# A minibinder interface on the long helix of YnfB

The target is YnfB, a UPF0482 family protein from Escherichia coli.

Target sequence: ETNKLVIESGDSAQSRQRAAMEKEQWNDTRNLRQKVNKRTEKEWDKADAAFDNRDKCEQSANINAYWEPNTLRCLDRRTGRVIIP

The site runs along a helical stretch of the target from Q25 to R54, where hydrophobic L32, V36, W44 and F51 lie among charged side chains. Target W67, P69, N70 and L72 add a patch of strand and loop.

The starting design is a helical minibinder of 94 residues: SNAFDFLSKEDQNLLVNIFAIFQKYLGMSKDEIIKLIASLPFFSKEDIEEIVDFLKKKGYIKEAEAFERIVEKIKNNPDKALDILKEYKKERQQ

Here is the predicted structure of the unmutated complex.
Amino acid sequence: ETNKLVIESGDSAQSRQRAAMEKEQWNDTRNLRQKVNKRTEKEWDKADAAFDNRDKCEQSANINAYWEPNTLRCLDRRTGRVIIP
Amino acid sequence: SNAFDFLSKEDQNLLVNIFAIFQKYLGMSKDEIIKLIASLPFFSKEDIEEIVDFLKKKGYIKEAEAFERIVEKIKNNPDKALDILKEYKKERQQ
Repeated sequence: ETNKLVIESGDSAQSRQRAAMEKEQWNDTRNLRQKVNKRTEKEWDKADAAFDNRDKCEQSANINAYWEPNTLRCLDRRTGRVIIP
Repeated sequence: SNAFDFLSKEDQNLLVNIFAIFQKYLGMSKDEIIKLIASLPFFSKEDIEEIVDFLKKKGYIKEAEAFERIVEKIKNNPDKALDILKEYKKERQQ
């Protein structure tokens, strides 16, 4: 009991140190994973909406509608104003 | 033909590495990474910096620098992100 407990206690301390290191590494990447996933989900809706707007703008029967690729907007050729395709 | 042709060949190769790193450390699927890339025009500078710092902290300096270049090109011509999304949606329709 005593000798086995002492030996196992030393091994247990080494095992706890390794487990703490593994948990810290997992927590660090988990935090970034959660932030990136949350940001991507939020901004994906904007990207998807911009994609749909580009399609509508390019397929618009309005001959003055053109897609401005730097600002991702459908504009009126005559006025430069945003239009809803 | 390739939605990533606007990148240099070097940066295309480094992007492959970035995908692998995100899959390994962040557990992201290919689909999730493509969604991330297509959403980059709308990411804040702060969000971009956290990803860059992650890559540097893990020792992937070339990939961090390539990621910065890729983000700059996409933000300067965000229509390229929509082209990437177009290819992604085209593949999912099958």

All structures and binding outcomes here come from computation, not measurement. Each trial makes one or more swaps in the template, the best design so far. Residues belong to the binder unless marked as the target's.

## Helices 2 and 5, from target V36 to R54

Trial 1, K35E/L36W, leaves predicted affinity about level with the template. Both positions, in helix 2, keep their partners: 35 lies against target W44 and 36 against target V36. Elsewhere, A38 gains contact with target W44, while K89 loses its salt bridge to target D48. Such changes may offset one another, and the swaps are not kept.

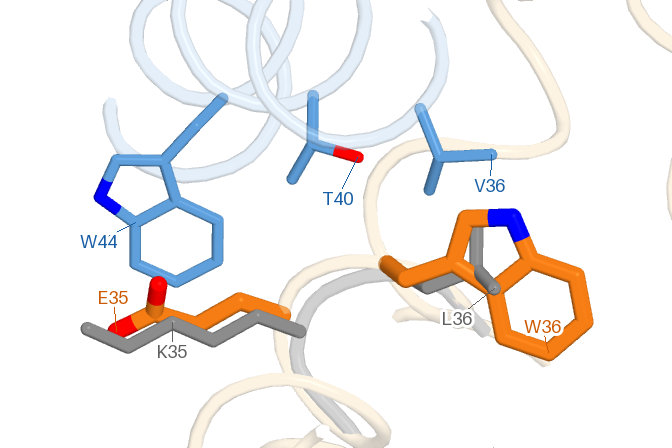
K35E/L36W with target V36, T40 and W44, showing old side chains in gray, new ones in orange and target residues in blue. Only one of the repeated predictions is pictured each time, with dashes for its possible hydrogen bonds; a bond that most other predictions lack is treated as absent in the text.

In trial 2, the F42W/D83Q variant is modelled to bind about as tightly as the template, which stays unchanged. The larger ring at 42, in helix 2, covers the same target residues: E43, K46, A47 and L72. In helix 5, neutral Q83 gives up the salt bridge to target R54. Either that bridge matters little or the tryptophan compensates.

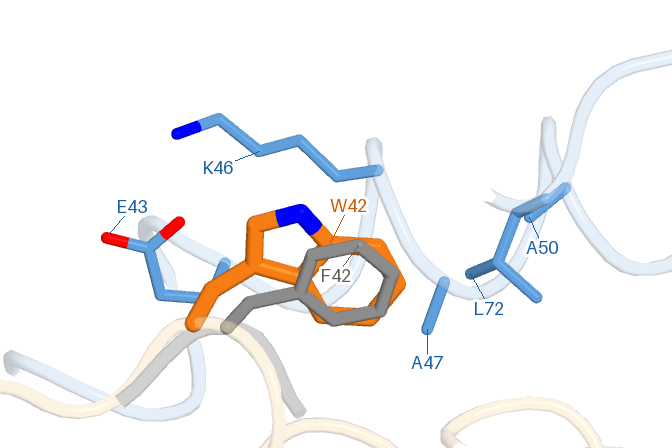
F42W with target E43, K46, A47, A50 and L72.

For trial 3, R92K, the predicted outcome against the template is a wash. Neither positive side chain makes lasting contact with the target from this end of helix 5, and the swap is set aside.

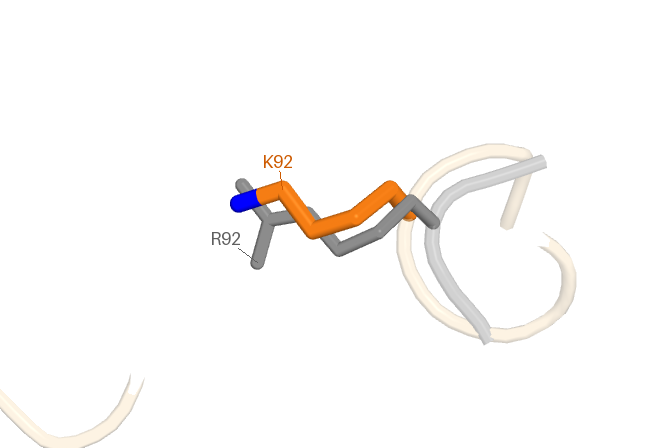
R92K, with no target residue near enough to draw.

Trial 4, K35V, sends predicted affinity down from the template and is dropped. Valine still touches target W44, but along helix 2, S39 loses contact with target E43 and F42 with target L72. A short, beta-branched residue may suit this helix less well than a long, flexible one.

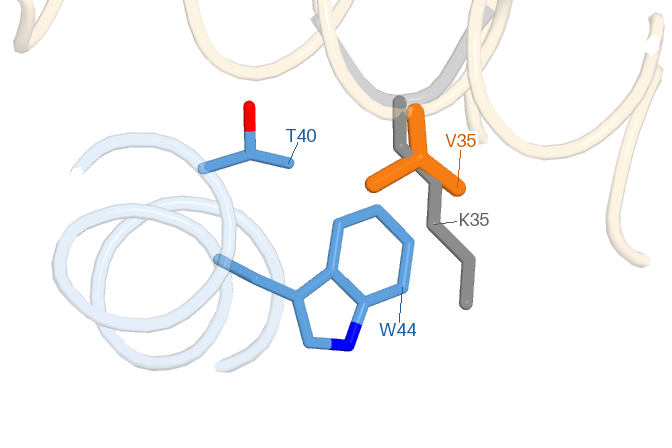
K35V with target T40 and W44.

Relative to the template, A38F in trial 5 is predicted to bind far worse, so alanine stays. This helix 2 residue only grazes target W44 and A47, and with phenylalanine the binder cannot be placed reliably. There are no new contacts to inspect, but a plausible reading is that the gap has room for a methyl group and not a ring.

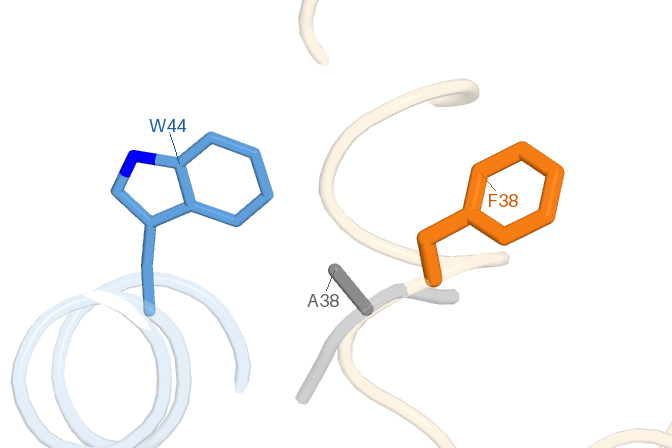
A38F with target W44.

With L82A in trial 6, the modelled interaction is less favored than the template's, and leucine is retained. From helix 5, leucine reaches target A50, F51 and R54, whereas alanine reaches only F51. K86 and K89 also slip off that ring. A new salt bridge from K86 to target D55 apparently cannot replace the lost packing.

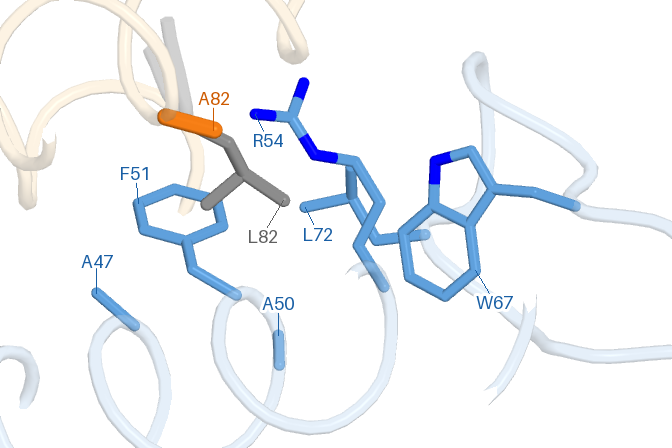
L82A with target A47, A50, F51, R54, W67 and L72.

After D79W/L85V in trial 7, the binder shows a large loss in predicted affinity, and the template stands. In the template's helix 5, D79 forms a salt bridge with target R54 and a hydrogen bond with target W67, while L85 rests on target W44 and F51. The variant yields no trustworthy bound structure. Replacing a well-paired carboxylate with a bulky indole is a possible cause, though this trial does not separate the swaps.

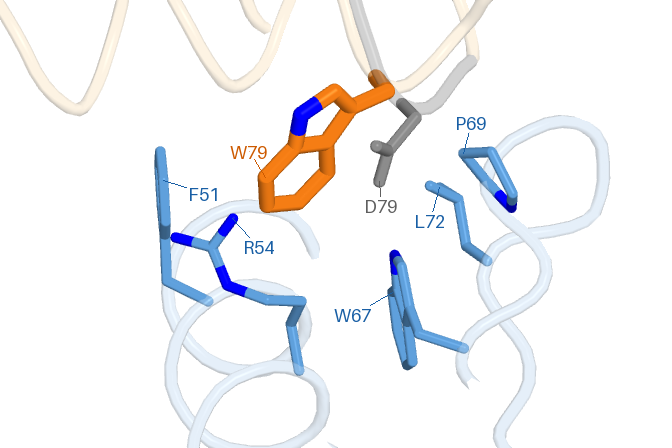
D79W with target F51, R54, W67, P69 and L72.

## The loop at target R39 and the flanks of the site

In trial 8, the S44P variant is predicted to bind more tightly and becomes the template. Serine, in the loop between helices 2 and 3, has no stable target contact. Proline settles against target R39, while D47 stops packing there. Proline also restricts the backbone, so it may help hold the loop in its bound shape.

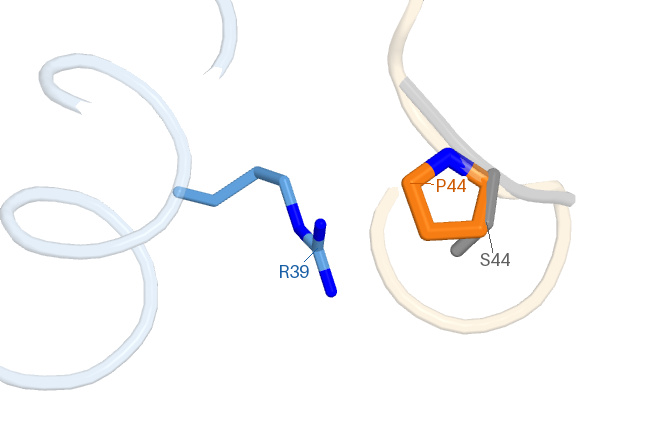
S44P with target R39.

For trial 9, E50W/K58Q/P78Y, the computed result is roughly a tie with the new template. In helix 3, W50 trades a salt bridge to target K35 for added packing against target L32, and Q58 gains a hydrogen bond to target Q25. In helix 5, Y78 keeps proline's contact with target L72 but loses target N70. Gains and losses may cancel, and none of the swaps is kept.

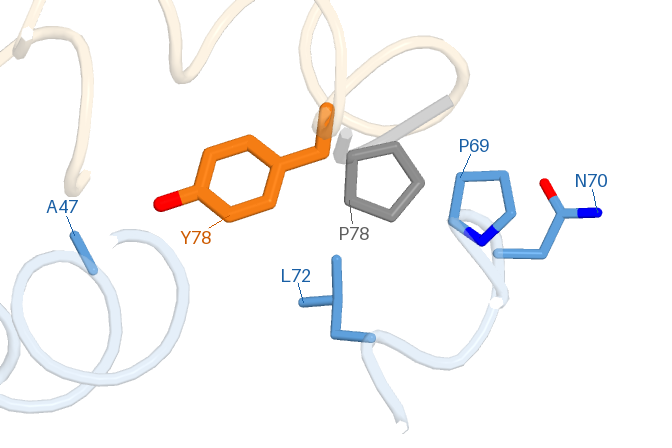
P78Y with target A47, P69, N70 and L72.

## Around target W44 and F51

Trial 10, L85V/K89R, moves predicted affinity up, and both helix 5 swaps join the template. Valine keeps leucine's contacts with target W44, A47 and F51. Arginine retains lysine's salt bridge to target D48, adds one to target D52 and hydrogen-bonds to the backbone of target D48. Its broad guanidinium group plausibly suits these neighboring acids, although the gain belongs to the pair. Since valine is tolerated here, D79W looks the likelier cause of the loss in trial 7.

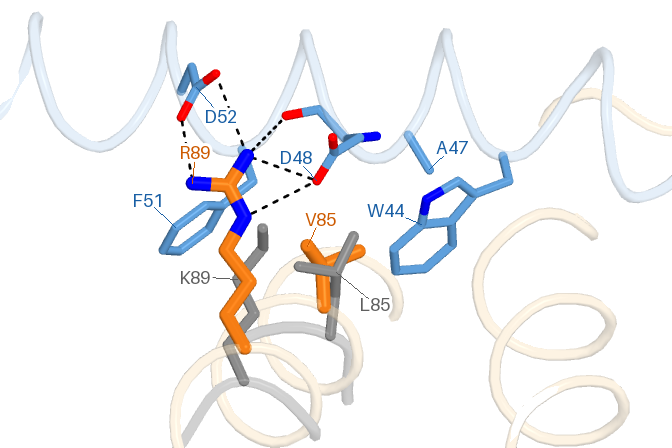
L85V/K89R with target W44, A47, D48, F51 and D52.

Relative to this template, Y25E/F43Y/V85M in trial 11 is expected to bind worse and is discarded. In helix 1, E25 loses tyrosine's packing against target Q25 and the backbone hydrogen bond to target T29. In the loop, Y43 gains hydrogen bonds to target V36 and T40 but stops packing against target T40 and E43. M85 additionally reaches target D48, while R89 loses its hydrogen bond there. Lost aromatic packing could explain the result, but no swap is isolated.

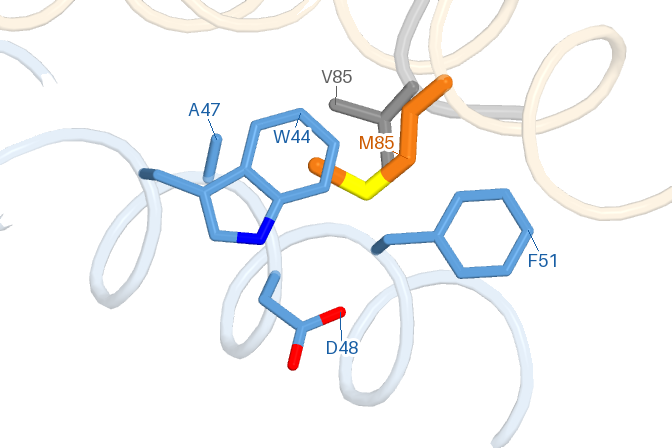
V85M with target W44, A47, D48 and F51.

With K35W in trial 12, the predicted interaction is slightly disfavored, so the template keeps lysine. Tryptophan also lies against target W44, gaining no new partner, and Y25 loses its backbone hydrogen bond to target T29. Every residue tried at 35 touches target W44, so that contact alone does not explain their differences.

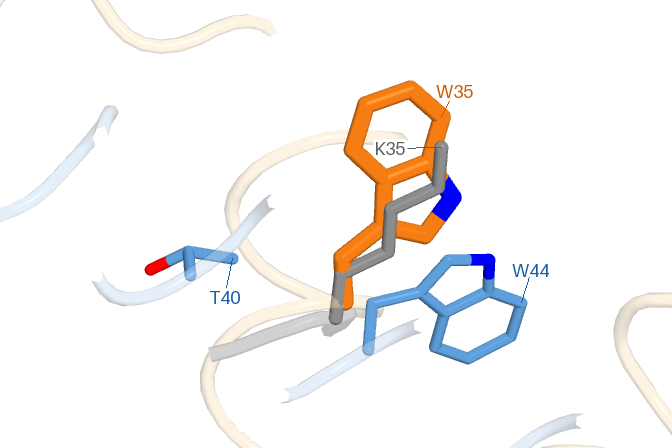
K35W with target T40 and W44.

## The surface around the interface

After D5A/N13I/K73F in trial 13, predicted affinity is on a par with the template. These positions, in a loop, helix 1 and helix 4 respectively, make no persistent target contact before or after. The added hydrophobic groups find no partner on YnfB and are not kept.

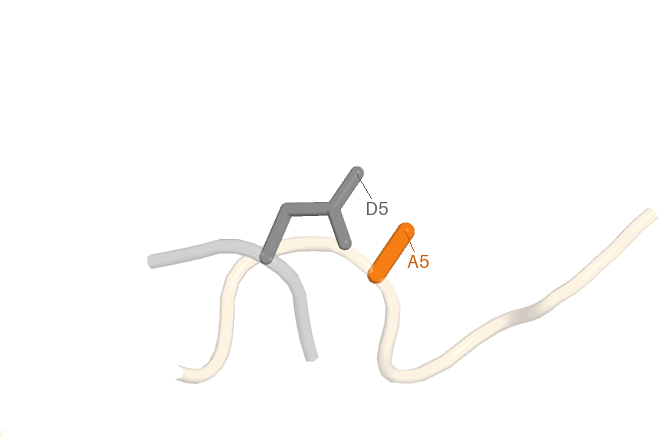
D5A, with no target residue near enough to draw.

In trial 14, the E46K/K90R/R92K variant is modelled to bind slightly more tightly and becomes the template. Position 46 is in helix 3 and the others are in helix 5. None engages the target steadily in either form, so the contacts do not explain the small gain.

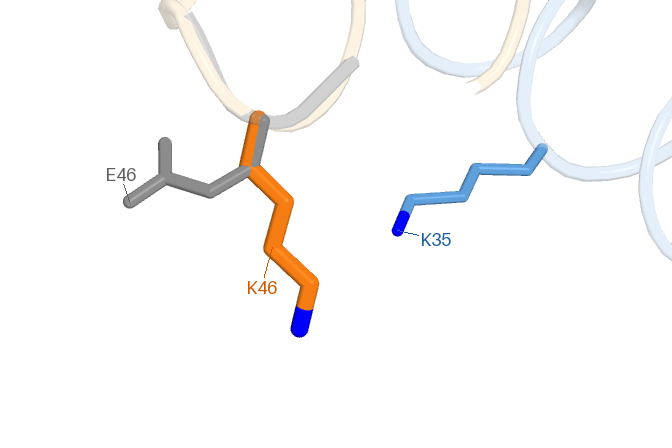
E46K with target K35.

## What YnfB wants from a binder

The best design carries S44P/E46K/L85V/K89R/K90R/R92K. It is predicted to bind far better than the start, and its interface is modelled with confidence.

Final sequence: SNAFDFLSKEDQNLLVNIFAIFQKYLGMSKDEIIKLIASLPFFPKKDIEEIVDFLKKKGYIKEAEAFERIVEKIKNNPDKALDIVKEYRREKQQ

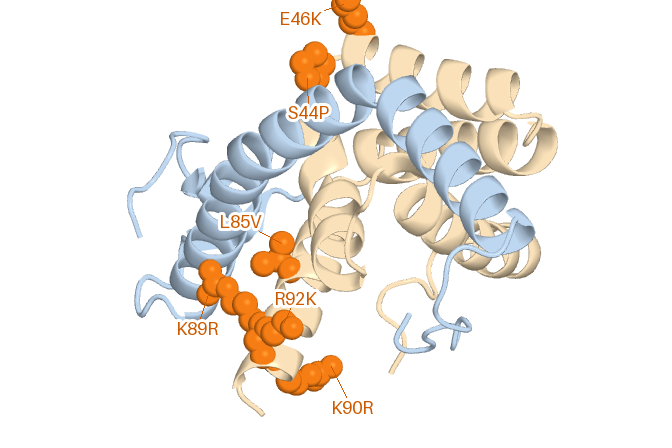
The whole final complex, with the target in pale blue, the binder in pale orange and side chains that differ from the start as orange spheres.

The predictions favor a hydrophobic strip along the target helix. Y25, L26, M28, I51 and F54 cover the stretch from target Q25 to V36, aromatic F42 and F43 cover the middle, and proline at 44 meets target R39. Leucine at 82 and an aliphatic residue at 85 fit around target F51, while position 38 appears to need a small side chain beside target W44.

Complementary charges border that strip in the best model: arginine at 89 for target D48 and D52, aspartate at 79 for target R54, and aspartate at 47 for target R39. The salt bridges from 50 and 83 look more negotiable, though each was removed only alongside other swaps. The predictions argue against a bulky ring at 38 and probably at 79, against trimming 82 to alanine, and against replacing lysine at 35 with valine or, more mildly, tryptophan.